# Shaping a minibinder against a DUF1902 protein

Our target was a DUF1902 domain-containing protein from a Gammaproteobacteria bacterium.

Target sequence: MAVRYEPSILYKNFDITPIIRIFDDGTESAAQYIITDVEGNDIGDPVDSLGDACRLIDSLNEMLELDDISETTFAIANKRSA

Starting binder sequence: PSERELIRPLLELAKSKMTDEDIRAFVRENNQSAESLRRFKERVIAQGGSKTIIKLIDKVIEKVEALQ

Backbone model:
Amino acid sequence: MAVRYEPSILYKNFDITPIIRIFDDGTESAAQYIITDVEGNDIGDPVDSLGDACRLIDSLNEMLELDDISETTFAIANKRSA
Amino acid sequence: PSERELIRPLLELAKSKMTDEDIRAFVRENNQSAESLRRFKERVIAQGGSKTIIKLIDKVIEKVEALQ
Repeated sequence: MAVRYEPSILYKNFDITPIIRIFDDGTESAAQYIITDVEGNDIGDPVDSLGDACRLIDSLNEMLELDDISETTFAIANKRSA
Repeated sequence: PSERELIRPLLELAKSKMTDEDIRAFVRENNQSAESLRRFKERVIAQGGSKTIIKLIDKVIEKVEALQ
């Protein structure tokens, strides 16, 4: 069994990385999603859908008032200006 | 219980609305107190854990103490 990592998706202040397991007969699992913060630290176990990942990120940002939201928003604004 | 086993319940709590009932259920189901959570936070810090997780633990401690 092998694991394929898909390109990461930036969602607000986190990266979401899809992973797909490839079984010996070549069939593929449903995707799971790894969530990492801007420092590269995993946030818990992979989740089972992109929607669950986005919902968790939204809940964390809202409840914790993360400084990373402010930095992410600032970084997005800078990319638009560049 | 392992400190790593608290990460999953903490993240499930973060997905809730964190009502008083949610907090009370979390502390009952995981045998936690403000003091045990503070010790857990210190271990996560010492291990170089995620700053997001550390902030979540702090928020939960705040909520637990508000219930007292």

Every structure and every shift in binding came from computation, not measurement.

## The Ser50 loop and helix 4

We began with S50H, a large predicted loss for binding. The binder's Ser50, in a loop, had hydrogen-bonded to target Asp37; with histidine, no reliable complex emerged. Perhaps the ring could not fit where a small hydroxyl had.

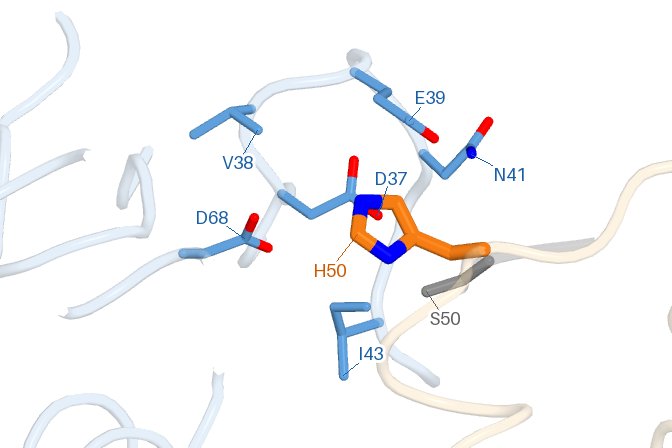
S50H overlaid on the earlier pose, with the old side chain gray, the new one orange and target residues, including Asp37 and Asn41, blue. Here and below, any dashes link polar atoms that lie close in one sampled model; a bond that most other predictions lack is treated as absent in the text.

Next came K59W, and the takeaway was that predicted binding deteriorated. Lys59, on binder helix 4, had rested against target Met63 and Leu64, whereas the tryptophan variant could not be placed with confidence. A flexible chain may have suited that surface better than a rigid ring.

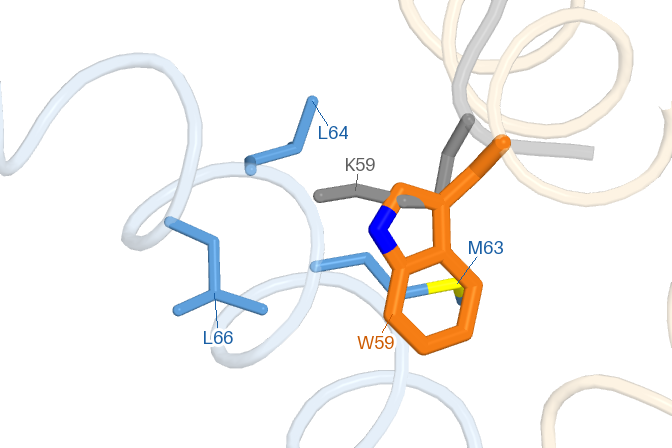
K59W beside target Met63, Leu64 and Leu66.

The computed effect of K55R+K59L was roughly neutral. On helix 4, Arg55 kept lysine's contact with target Leu64 and added a hydrogen bond to its backbone. Leu59 still met target Met63 and Leu64, suggesting that lysine's charge was dispensable there. We kept the starting design.

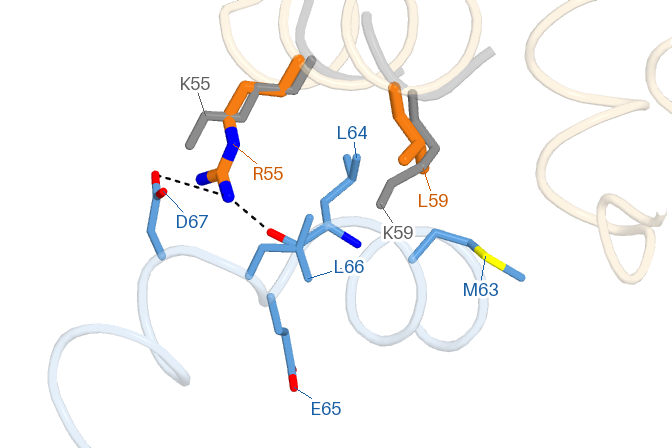
K55R+K59L with target residues Met63 through Asp67.

## Helix 1 and helix 4

Our calculations indicated that R8Y+K15Q+L56Q strongly disfavored complex formation. The binder's Arg8 had formed a salt bridge with target Asp45, while its Lys15 and Leu56 had touched target Leu56 and Met63, respectively. Tyrosine could not supply that charge, but with three substitutions and no trustworthy pose, we could not assign blame.

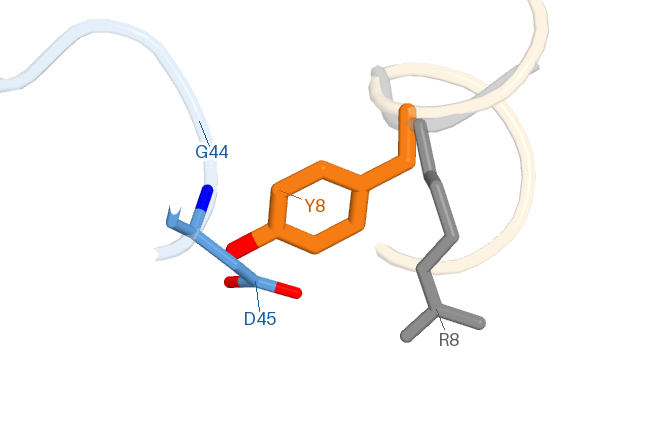
R8Y overlaid on the earlier pose, near target Gly44 and Asp45.

Versus the best design so far, A14Y was predicted to be a much weaker binder. Ala14, on helix 1, had only grazed target Ser59, Leu60 and Met63. Tyrosine left the binding arrangement uncertain, plausibly because it overfilled a small gap.

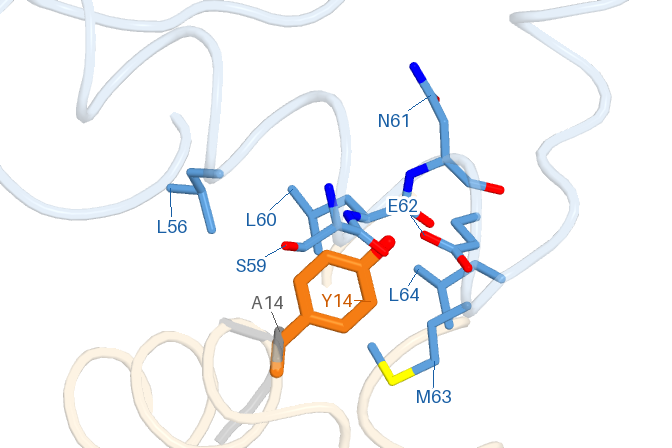
A14Y overlaid on the earlier pose, facing target Ser59, Leu60 and Met63.

I54E was a modelled loss for binding. Neither residue at this helix 4 position touched the target consistently, yet the salt bridge from binder Lys51 to target Glu39 disappeared. The new negative charge may have competed for that lysine.

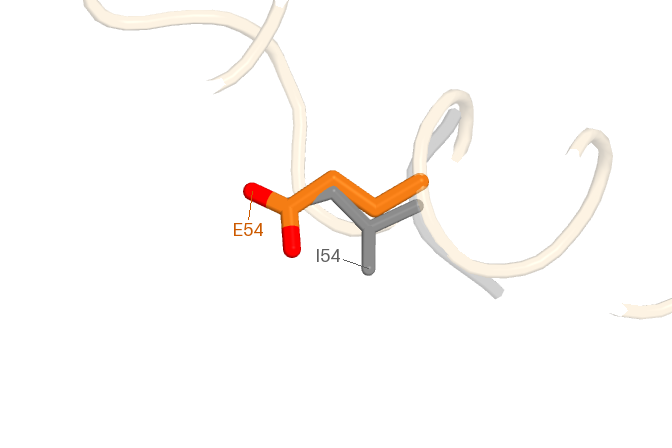
I54E, with no target residue near enough to draw.

For K15V, the takeaway was that predicted binding improved greatly. Valine, like lysine, lay against target Leu56, but new contacts appeared nearby: binder Leu11 met target Leu60, and binder Lys17 met target Met63. A compact hydrophobic side chain may have let helix 1 settle more snugly. This became the best design so far.

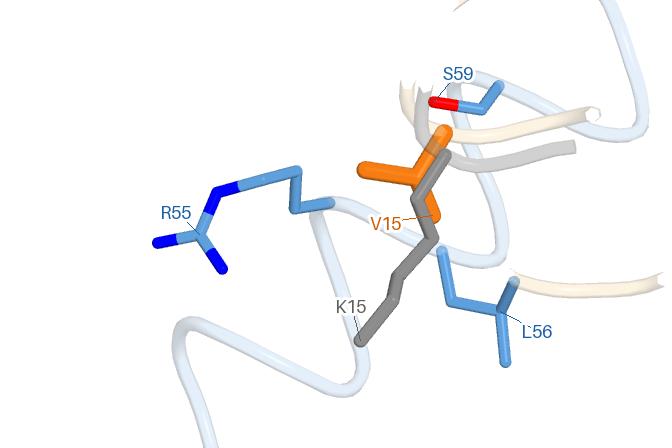
K15V beside target Arg55, Leu56 and Ser59.

## The hydrophobic patch around target Leu60

The predicted effect of A14V+N31G+T52I was about neutral. Val14 pressed against target Ser59, Leu60 and Met63, which alanine had merely brushed. Ile52, on helix 4, kept threonine's contacts with target Phe14, Ile43 and Leu60 and added Leu66. Loop position 31 made no lasting contact either way, while binder Leu11 and Val15 let go of target Leu60 and Leu56, respectively. Nothing was carried forward.

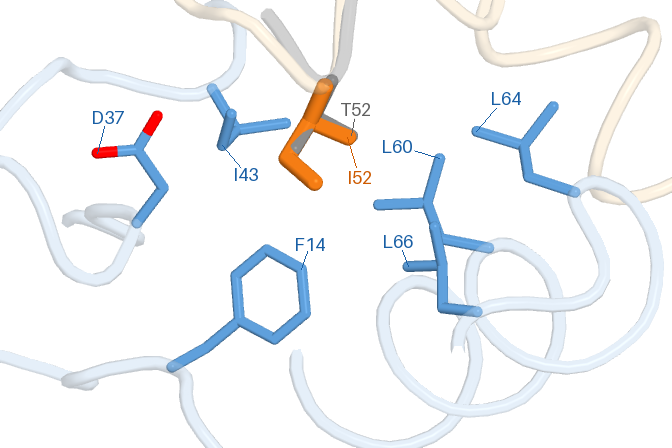
T52I among target Phe14, Ile43, Leu60 and Leu66.

Our calculations indicated that A14V+T52I favored complex formation. The same contacts were gained and lost as in the previous step, so N31G had apparently cancelled the benefit. Modestly larger hydrophobic side chains probably filled this greasy patch better, although we could not divide the credit between them. Both joined K15V in the best design so far.

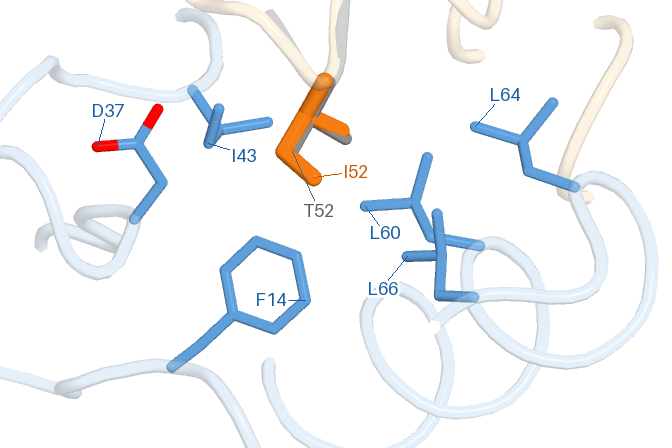
T52I with target Phe14, Ile43, Leu60, Leu64 and Leu66.

Against that design, K55I was expected to be the weaker binder. The binder's Lys55 had spanned target Leu64 and Leu66; isoleucine reached only Leu64. Since arginine had been tolerated alongside K59L, reach and flexibility seemed to matter more here than hydrophobicity.

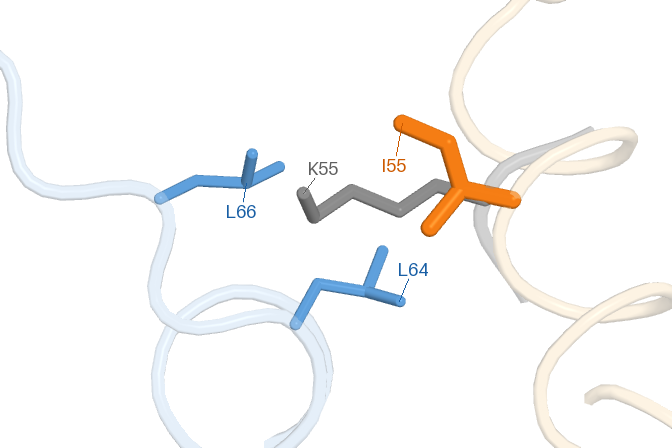
K55I beside target Leu64 and Leu66.

A34P+Q47E+L56M was a computed loss for binding. Binder Leu56 by now leaned on target Leu64, and methionine did likewise. Neither helix 3 position engaged the target steadily, before or after, so the contacts offered no explanation, though proline might have disturbed that helix.

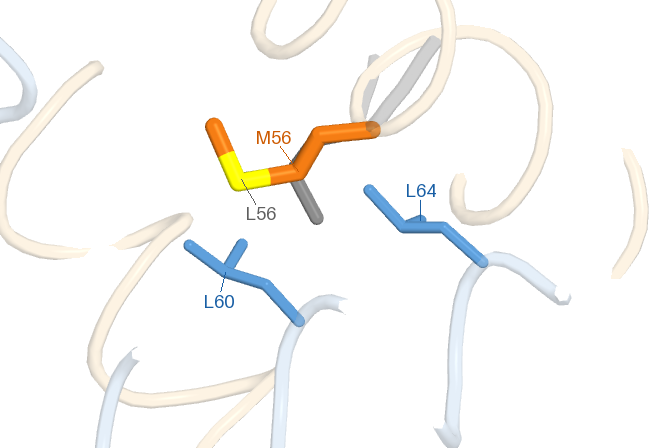
L56M near target Leu60 and Leu64.

## Around target Ile43

With L11Y+K51H+L56Y, the message was that predicted binding deteriorated sharply. Binder Leu11 and Leu56 had rested on target Ile43 and Leu64, respectively, and binder Lys51 had paired with target Glu39. The variant had no dependable pose. Crowding by the tyrosines or loss of the lysine's charge could each have contributed.

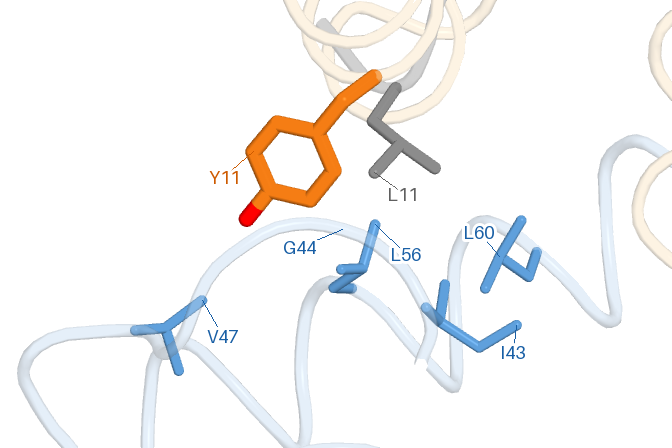
L11Y overlaid on the earlier pose, near target Ile43, Leu56 and Leu60.

The modelled effect of L11F+K17E+I52Q was strongly negative, and no convincing complex emerged. Phenylalanine added bulk where leucine had met target Ile43. Glutamate reversed the charge of a loop lysine that had paired with target Glu62 and touched Met63. Glutamine brought a polar amide to the hydrophobic patch around target Phe14. Any of these might have hurt.

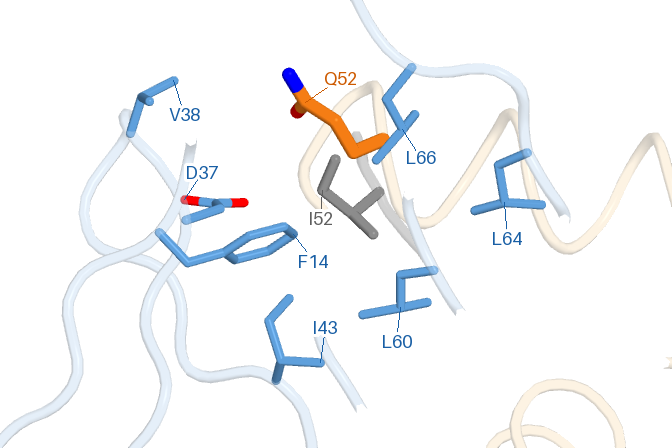
I52Q overlaid on the earlier pose, among target Phe14, Ile43, Leu60 and Leu66.

By our calculations, I53W+K55Y+L56F heavily disfavored complex formation. On helix 4, Ile53 had contacted target Ile43, Lys55 target Leu64 and Leu66, and Leu56 target Leu64. The variant could not be positioned reliably; three aromatic side chains were perhaps too much for this face.

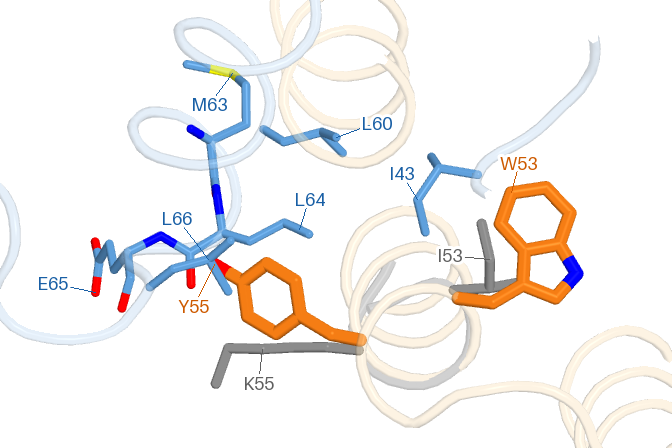
I53W+K55Y overlaid on the earlier pose, near target Ile43, Leu64 and Leu66.

## The contact face and its surroundings

Versus the best design so far, S16M+E65K was predicted to bind more weakly. These positions, on binder helices 1 and 4, had no persistent target contacts in either version, which left the result unexplained.

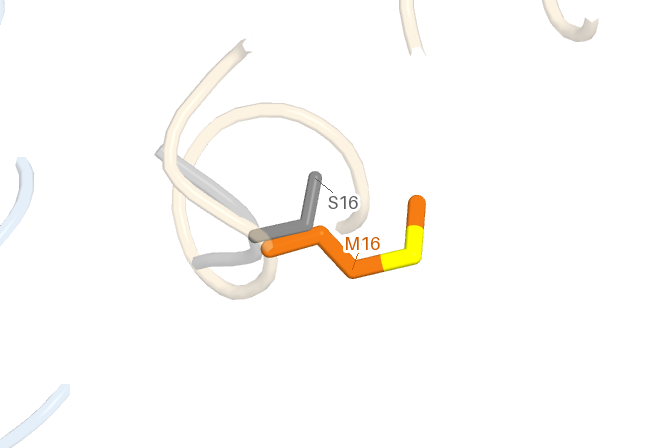
S16M, with no target residue within drawing range.

V14L+I45K+E65K was a predicted loss for binding. Leu14 touched the same target residues as valine, while binder positions 45 and 65 stayed out of steady contact. Target Met63 traded binder Lys17 and Met18 for binder Leu56 and Lys59, and binder Ser50 parted from target Asn41. The longer leucine may have tilted the binder, but it was never tested alone.

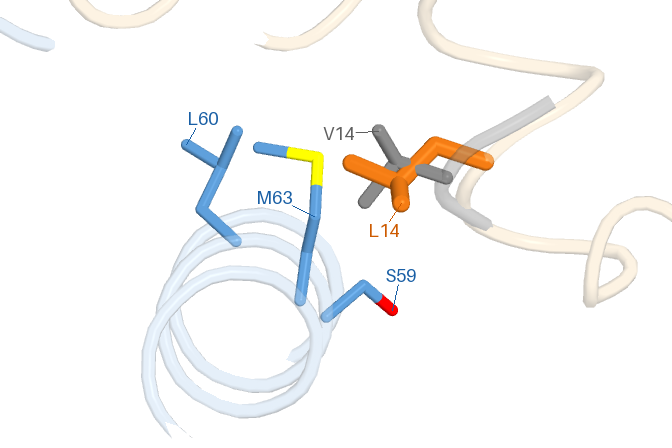
V14L facing target Ser59, Leu60 and Met63.

For P9A+E29R+L56M, the takeaway was that computed binding improved. Met56 kept leucine's contact with target Leu64, and binder positions 9 and 29 had no stable target partner before or after. Elsewhere, binder Arg4 settled against target Asp45, and binder Val15 regained target Leu56. Removing proline may have steadied helix 1, but no substitution was isolated, and L56M had also appeared in a losing combination. All three were carried forward.

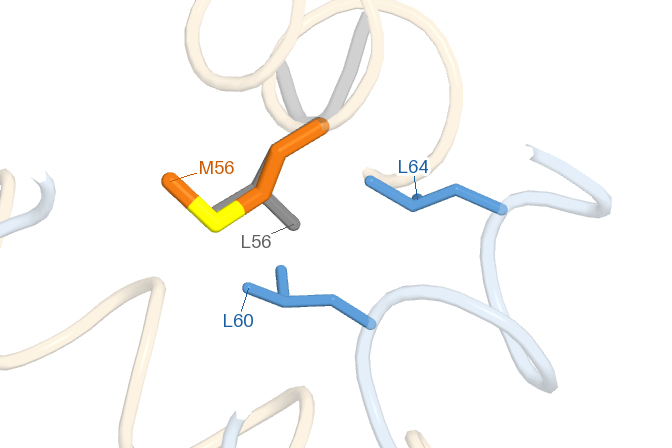
L56M alongside target Leu60 and Leu64.

The predicted effect of N31G was negative, echoing its apparent cost alongside A14V+T52I. Neither asparagine nor glycine held a target contact, so the cause was probably indirect, perhaps a floppier binder loop. Asn31 stayed.

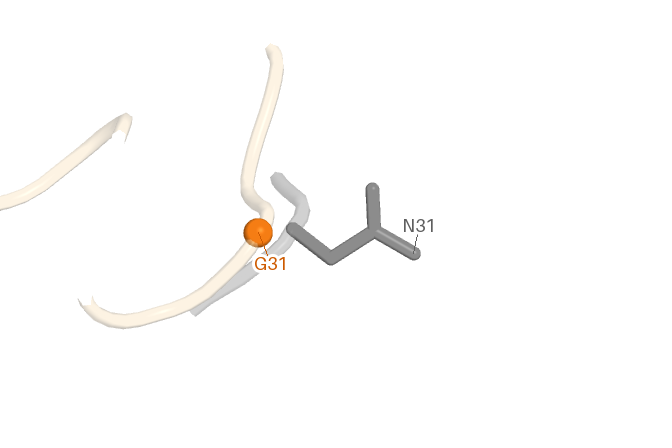
N31G, with no target residue close enough to show.

## The whole interface

The best design overall carried P9A+A14V+K15V+E29R+T52I+L56M. It had a confidently modelled interface and was predicted to bind far better than the starting design.

Final binder sequence: PSERELIRALLELVVSKMTDEDIRAFVRRNNQSAESLRRFKERVIAQGGSKIIIKMIDKVIEKVEALQ

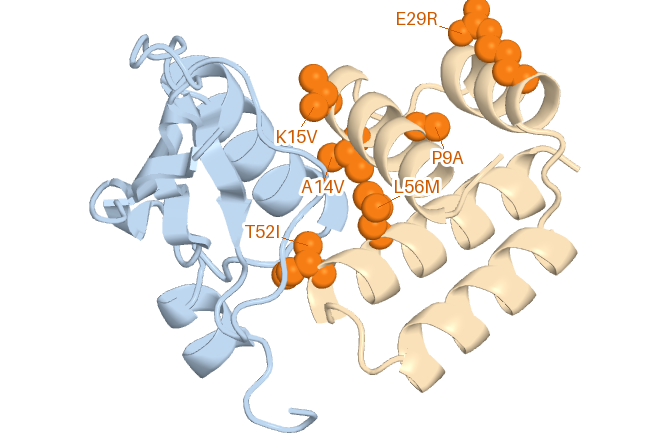
The final complex, with the target pale blue, the binder pale orange and side chains that differ from the start as orange spheres.

So what did this target want? At the center, the predictions favored moderately sized aliphatic side chains. On binder helix 1, Leu11 covered target Ile43 and Leu56, Val14 met target Ser59, Leu60 and Met63, and Val15, the clearest single gain, sat on target Leu56. On helix 4, Ile52 reached target Phe14, Ile43, Leu60 and Leu66, supported by Ile53 on target Ile43 and Met56 on target Leu64. The binder's Met18 added contact with target Met63.

Around that center, they favored positive charges facing the target's acids: binder Arg4, Lys17 and Lys51 paired with target Asp45, Glu62 and Glu39, respectively. They also favored the binder's small Ser50 for hydrogen bonding to target Asp37, a long, flexible chain at position 55 and a nonaromatic one at 59.

The things to avoid, by these predictions, were aromatic rings on the contact face, glutamate at binder position 54 and glycine at 31. Glutamine in the hydrophobic center and removal of the salt-bridging charges also looked unfavorable, though both were tested only alongside other substitutions.